# A nanobody against a *Halomonas elongata* enzyme

The surface covered by this nanobody consisted mostly of loops, with contributions from helices and a strand. It belonged to the putative glutathione-dependent formaldehyde-activating enzyme of *Halomonas elongata*. All structures and binding outcomes here were computed, and none came from an assay.

Target sequence: MLLEGSCHCGAVRFRVVSPHPYPFNRCYCSICRKTAGGGGYAINLSGDADTLVVHGAEHTSIYQAEIDGLTSPGERHFCSRCASALWVFDPRWPELVHPFASAIDSDLPRPPERVHLMLENKPDWVEIESREQDRCFAGYPDESIAEWHARLGLEEG

Starting nanobody: QLQLVETGGGLVKPGGSLRLSCVVSGFTFKSYAMAWVRQAPGKELEWVSSLHSSGSNTYYEDSVRGRFTISTDNAKNTLYLQMSSLKPEDTAVYYCARLAKLWAPFDYWGQGTQVTVSS

The two are predicted to dock like this:
């Protein structure tokens, strides 16, 4: 599936091909919560890094979180003009790029189940809107984005 | 059966060089990104380097960039880490790993090979 995204001010636009377009994972870690500015979580998609096309790249900036005094290699790309969170590129997984679902303008499919992760970092005021089929994890889940799609027969080729 | 076997570790003086090898069997080598990770005594696992499945793009943790080189020989199903200008802080058990996905960074790694950098 071709994903099309942008920042709010329009200075940055991008496209990426994803075989895994379902916005199912909600990450409640403090980095996602603070950098996304939303309701206490971020939704990371997965796409083929080799297909990423960016217009207005000169208006992007990169943030790398510090974890226990060490700089994480994960690159959080955002618009330098309007601060919209756009995608994560982590060189540990060089074939992948992770657009934030909030940055996608094209239609996204509805996930039949969701995964709530990093709940150990969730502040009390954030309520989990959990459904019966949803899965919850204090830390990292037991499936990758690709494995979730494969298990449910939702891969798009 | 999937296996990753690391070799080439040893004791080396500061400023020295080693070449680590990882022989892989049980999966199609070119279909996966590969990595080196390390664990110093009493420390958590630390990512060192990754190689894109095409073999063309390489990535390095900041402290090793310019000193370490990751490469492959697809004919031998072997991943390499050429280490030079070794420092005492490079002392660790080094593992080769097949990269899985975000949130589960490694789905397989070997038994490791010890690298000790000491005068």
């Amino acid at each position: 599936m071709l994903l099309e995204g942008s920042c709010h001010c329009g200075a940055v636009r991008f496209r990426v091909v994803s075989p895994h377009p379902y916005p199912f994972n909600r990450c409640y870690c403090s980095i996602c919560r603070k950098t996304a500015g939303g309701g206490g979580y971020a939704i990371n998609l997965s796409g083929d890094a080799d297909t990423l096309v960016v217009h207005g790249a000169e208006h992007t900036s990169i943030y790398q979180a510090e974890i226990d005094g060490l700089t994480s290699p994960g690159e959080r790309h955002f618009c330098s003009r309007c601060a919209s969170a756009l995608w994560v590129f982590d060189p540990r997984w060089p074939e992948l790029v992770h657009p934030f679902a909030s940055a996608i303008d094209s239609d996204l499919p509805r996930p039949p189940e969701r995964v709530h992760l990093m709940l150990e970092n969730k502040p009390d005021w954030v309520e989990i809107e959990s459904r019966e089929q949803d899965r919850c994890f204090a830390g990292y889940p037991d499936e990758s984005i690709a494995e979730w799609h494969a298990r449910l027969g939702l891969e798009e080729g | 059966q999937l296996q990753l076997v690391e070799t080439g570790g040893g004791l080396v003086k500061p400023g020295g060089s080693l070449r680590l090898s990882c022989v892989v069997s049980g999966f199609t080598f070119k279909s996966y990104a590969m990595a080196w990770v390390r664990q110093a005594p009493g420390k958590e696992l630390e990512w060192v380097s990754s190689l894109h499945s095409s073999g063309s793009n390489t990535y390095y943790e900041d402290s090793v960039r310019g000193r370490f080189t990751i490469s492959t020989d697809n004919a031998k199903n072997t991943l390499y880490l050429q280490m030079s200008s070794l420092k005492p802080e490079d002392t660790a058990v080094y593992y080769c790993a097949r990269l899985a996905k975000l949130w589960a960074p490694f789905d397989y790694w070997g038994q490791g090979t010890q690298v000790t950098v000491s005068s």

Residues were numbered sequentially along each chain, not by an antibody scheme. Each mutant was built on the incumbent, the best design so far, and compared with it.

## CDR3 position 99 and CDR2 position 52

Leu99Tyr put an aromatic ring into the binder's CDR3. The starting design had no reliable placement on the target, so the leucine's contacts were unknown. The mutant's predicted binding paralleled the incumbent's, and the replacement was not kept. Tyr99 hydrogen-bonded to the backbone of target Arg92 and lay against Arg92, Trp93 and Pro94, but these contacts brought no evident advantage.

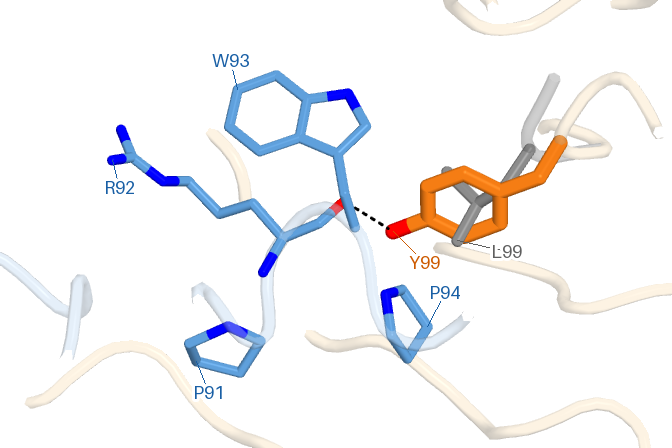
Leu99Tyr near target Pro91, Arg92, Trp93 and Pro94 (blue), with the old side chain (gray) overlaid on the pose of the new one (orange). The close-ups each come from a single predicted structure, whose polar contacts are dashed; the discussion ignores those that don't recur across predictions.

His52Met exchanged a CDR2 histidine, whose partners were also unknown, for a flexible, nonpolar side chain. With it swapped in, the nanobody ended up a weaker predicted binder. The mutant could not be placed reliably either, leaving the decline unexplained.

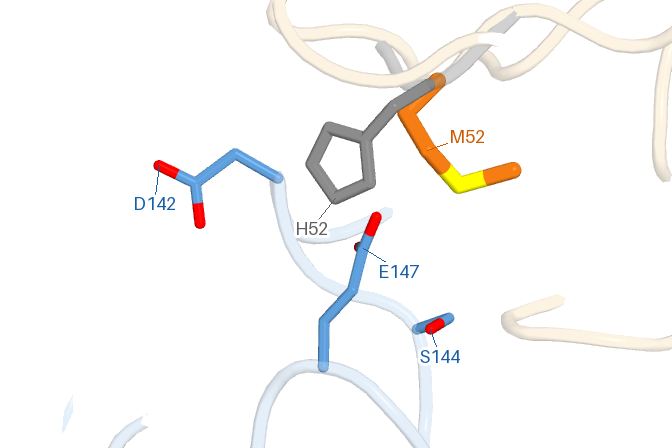
His52Met with target Asp142, Ser144 and Glu147, the old binder overlaid on the new pose.

Leu99Glu introduced a negative charge at the unplaced CDR3 leucine. The target was predicted to find this mutant a looser partner. No dependable binding geometry emerged, although one possibility was that the position was too enclosed for a carboxylate.

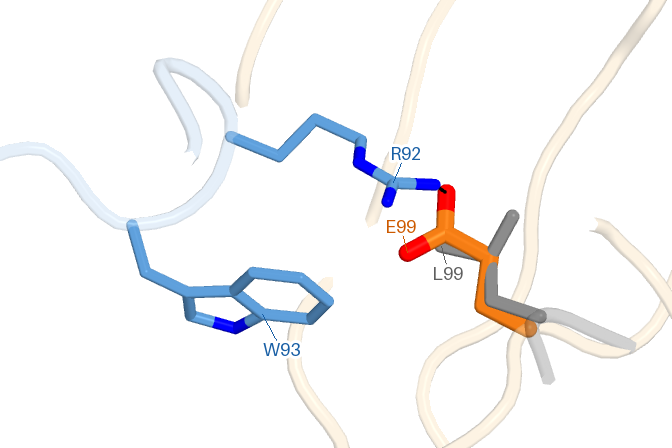
Leu99Glu with target Arg92 and Trp93, the old binder overlaid on the new pose.

Leu99Val shortened the same leucine to a β-branched side chain. Modelled binding was enhanced by it, and the mutant became the incumbent. Val99 rested against target Trp93. A compact hydrophobic group plausibly fitted beside that indole ring better than the longer leucine, tyrosine or glutamate.

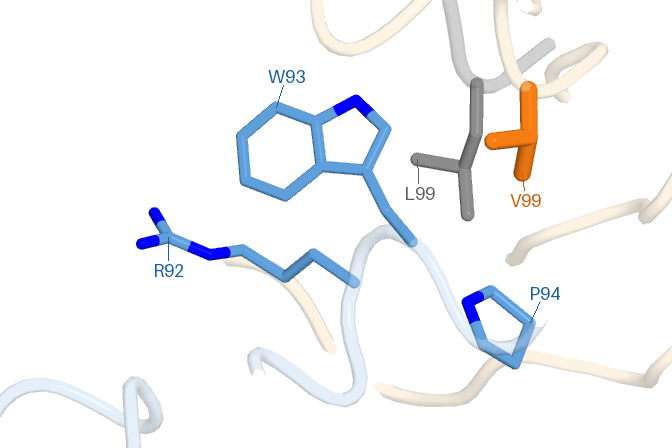
Leu99Val with target Arg92, Trp93 and Pro94.

## CDR2 beside target Pro94 and Glu95

Ser53Tyr enlarged a binder serine that hydrogen-bonded to target Glu95 through both its backbone and its side chain. The mutant was expected to lose a great deal of affinity and was dropped. It no longer had a well-defined position on the target. Serine holds its hydroxyl near the backbone, letting both reach one partner, an arrangement tyrosine probably could not reproduce.

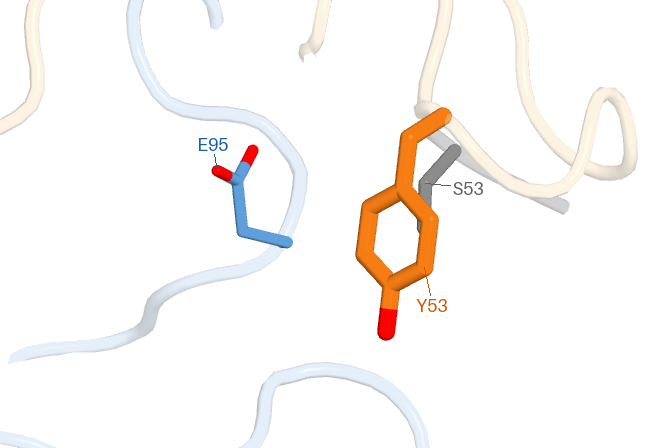
Ser53Tyr with target Glu95.

Leu51Phe replaced a CDR2 leucine that only grazed target Pro94. The computed verdict was a probable impairment, and a large one. The mutant could not be placed with confidence. So slight a contact did not explain the loss, though the ring may have disturbed the packing that supports CDR2.

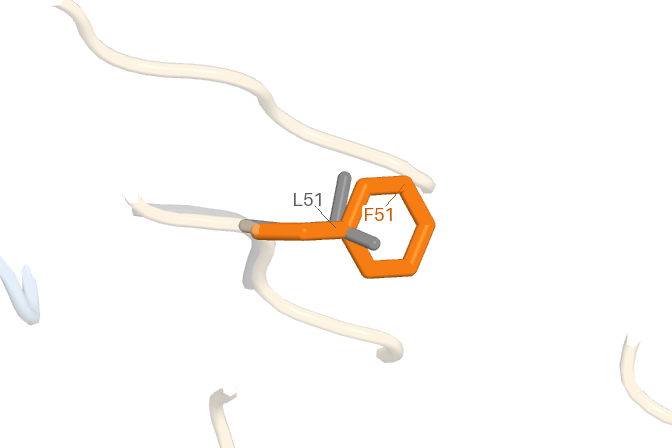
Leu51Phe, the old binder overlaid on the new pose, with no target residue near enough to draw.

## CDR3 and CDR2 around target Trp93

Ala100Val added bulk to a CDR3 alanine that brushed target Trp93. The mutant outperformed the incumbent in predicted binding and took its place, now carrying valines at 99 and 100. The backbones of binder Val100 and Leu102 hydrogen-bonded to target Trp93, while binder Lys101 settled against target Leu96. These backbone and neighbouring gains suggested that valine helped by shaping the loop.

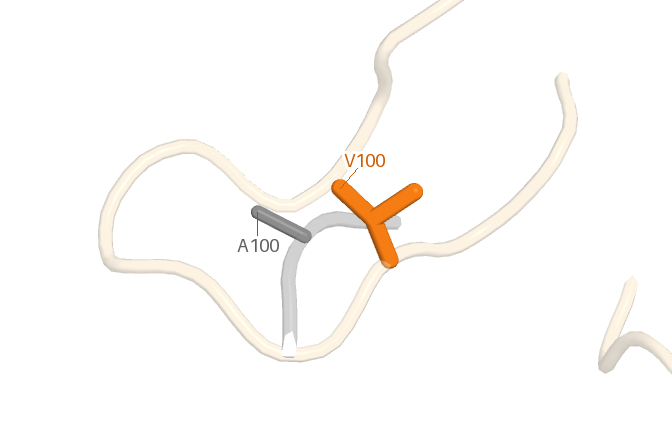
Ala100Val, with no target residue near enough to draw.

Ser50Trp/Trp103Leu altered both loops. Binder Ser50 had hydrogen-bonded to the backbone of target Pro91, and binder Trp103 had leaned on target Ser144. With both swapped in, the nanobody ended up a weaker binder in the prediction, and neither was kept. It adopted a different pose, with Trp50 against target Pro91 and Arg92. Leu103 made a backbone hydrogen bond to target Ser72 and contacted target Arg76 and Val88. Either added bulk at 50 or the missing ring at 103 could have caused the move.

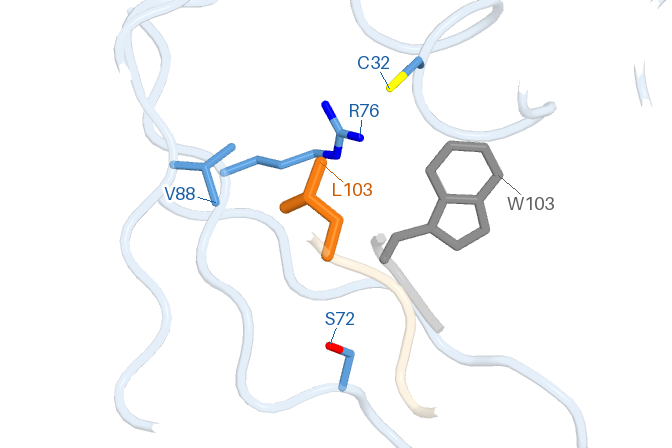
Trp103Leu with target Cys32, Ser72, Arg76 and Val88, the old binder overlaid on the new pose.

Val99Gln/Val100Ser/Trp103Arg made CDR3 more polar. In the incumbent, Val99 lightly touched target Arg92, Trp93 and Pro94, the Val100 backbone bonded to target Trp93, and Trp103 met target Ser144. The target was predicted to find this mutant a far looser partner.

In a shifted pose, Gln99 hydrogen-bonded to the backbones of target Arg92 and Glu95 and lay against Trp93, while Ser100 skimmed target Leu96 and Ile145. Arg103 contacted target Phe24 and Ile145 and hydrogen-bonded to Asn25. Binder Ser50 switched from target Pro91 to Arg92, and binder His52 gained contact with target Pro94, but the Lys101 and Leu102 contacts that had arrived with Val100 disappeared. The new polar bonds apparently did not repay the disruption, though no single replacement could be blamed.

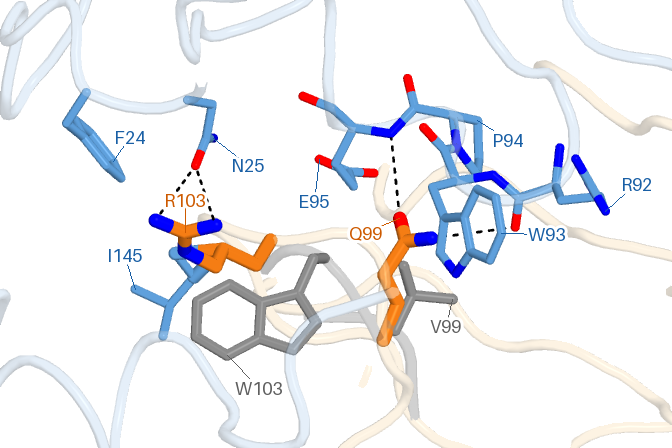
Trp103Arg and Val99Gln with target Phe24, Asn25, Arg92 through Glu95 and Ile145, the old binder overlaid on the new pose.

Leu51Tyr/Val100Phe/Pro105Val replaced the leucine grazing target Pro94, the valine bonded to target Trp93, and a CDR3 proline resting on target Arg92 and Trp93. Computed binding was greatly diminished, and the incumbent stood. No trustworthy pose remained. An aromatic ring at 51 was a reasonable suspect, given Leu51Phe, but the CDR3 replacements may also have contributed.

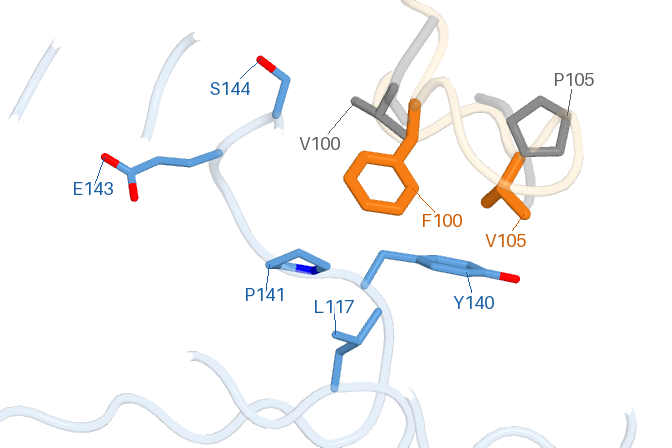
Val100Phe and Pro105Val with target Leu117, Tyr140, Pro141, Glu143 and Ser144, the old binder overlaid on the new pose.

His52Arg/Val100Pro/Leu102Asp changed a histidine that hydrogen-bonded to target Asp50 and lay against Glu95, along with both CDR3 residues whose backbones bonded to target Trp93. The mutant was expected to gain affinity, and all three replacements entered the incumbent.

Arg52 formed a salt bridge with target Asp50, hydrogen-bonded to the backbone of target Pro94, and lay along Pro94 and Glu95. Pro100 made only light contact with target Trp93. Asp102 hydrogen-bonded to target Ser144 and sat against Ser144 and Ala146, though near the like charge of target Glu147.

Elsewhere in CDR3, Trp103 gained contact with target Trp93 and His98, and the Ala104 backbone bonded to Trp93. Binder Lys101 left target Leu96, and binder Pro105 left target Arg92 and Trp93. A long cation plausibly suited the acidic patch facing CDR2, and proline may have reshaped CDR3, but their contributions were not isolated.

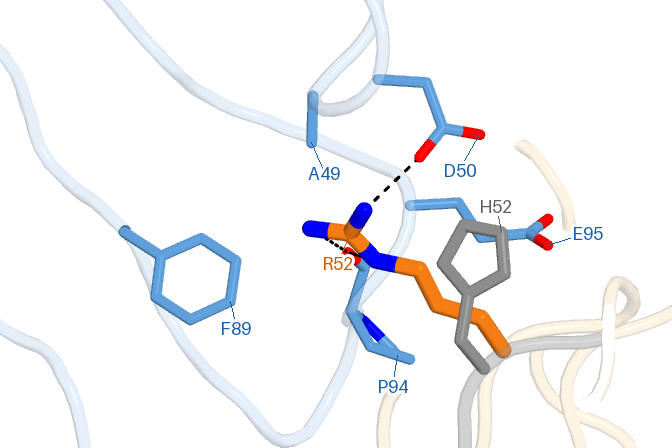
His52Arg with target Ala49, Asp50, Phe89, Pro94 and Glu95.

Pro100Ile removed the rigid binder proline that brushed target Trp93. The prediction was a probable wash, so proline stayed. Ile100 touched Trp93 just as lightly. Binder Lys101 and Trp103 gained contacts with target Leu96 and Leu117, respectively, while binder Val99 lost its packing against target Trp93. Binder Asp102 traded its bond to target Ser144 and contact with Ala146 for a backbone bond to Trp93. The gains and losses seemed to cancel.

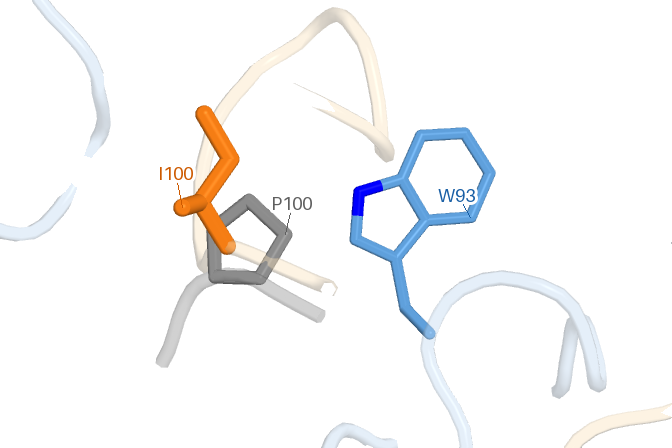
Pro100Ile with target Trp93.

## CDR2 positions 54 and 59

Ser54Arg placed a positive charge where a binder serine skimmed target Glu95. Predicted binding paralleled that of the incumbent, which was retained. Arg54 only grazed target Asp50 and Glu95 and formed no salt bridge, suggesting that merely being near acidic residues was not enough.

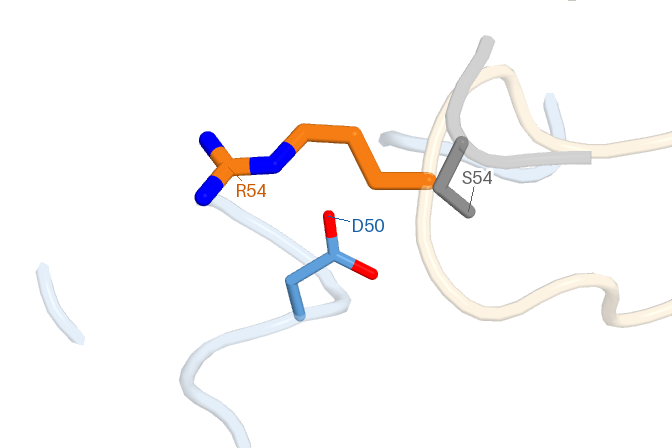
Ser54Arg with target Asp50.

Tyr59Ile removed a binder ring that lay against target Phe89, Pro91 and Pro94. With isoleucine swapped in, the nanobody ended up a weaker predicted binder, so tyrosine stayed. Ile59 met the same partners but perhaps covered this nonpolar patch less well than a flat ring. Binder Asp102 also lost contact with target Ala146, and binder Glu44 came near the like-charged target Asp68.

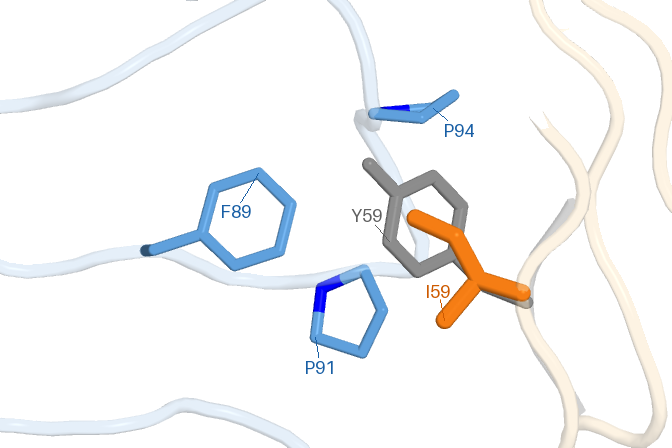
Tyr59Ile with target Phe89, Pro91 and Pro94.

## The whole interface

The best design overall carried His52Arg/Leu99Val/Ala100Pro/Leu102Asp. It was predicted to bind far better than the start, with a confidently modelled interface.

Final nanobody: QLQLVETGGGLVKPGGSLRLSCVVSGFTFKSYAMAWVRQAPGKELEWVSSLRSSGSNTYYEDSVRGRFTISTDNAKNTLYLQMSSLKPEDTAVYYCARVPKDWAPFDYWGQGTQVTVSS

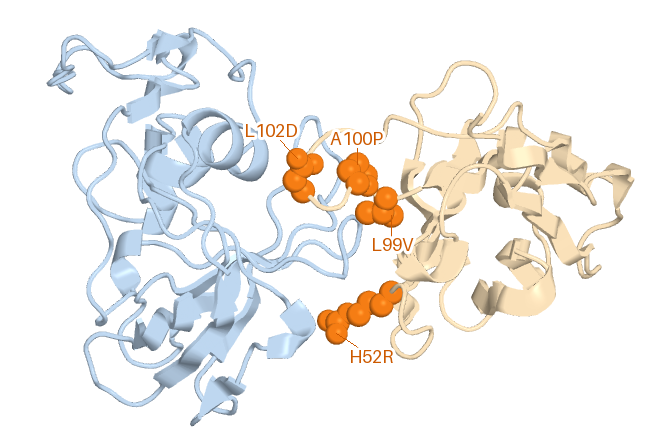
The final complex, with the target pale blue, the binder pale orange and side chains that differ from the start as orange spheres.

The predictions favored a binder that enclosed the target loop from Pro91 to Glu95. In CDR2, that meant a small hydroxyl side chain at 53 for target Glu95, an aromatic ring at 59 for target Phe89 and the nearby prolines, and, as part of a combined replacement, arginine at 52 for target Asp50. Binder Ser50 bonded to the loop's backbone, while Ala33 and framework Trp47, neither of them varied, added packing.

In CDR3, the predictions favored compact, hydrophobic valine at 99, which joined binder Trp103, Phe106 and the Ala104 backbone around target Trp93. Position 100 accommodated valine, proline or isoleucine in the backgrounds tried, and binder Asp102 reached target Ser144. They argued against aromatic rings at binder positions 51 and 53, methionine at 52, glutamate at 99 and isoleucine at 59. Replacing Trp103 also looked risky, though it was only tried in combination.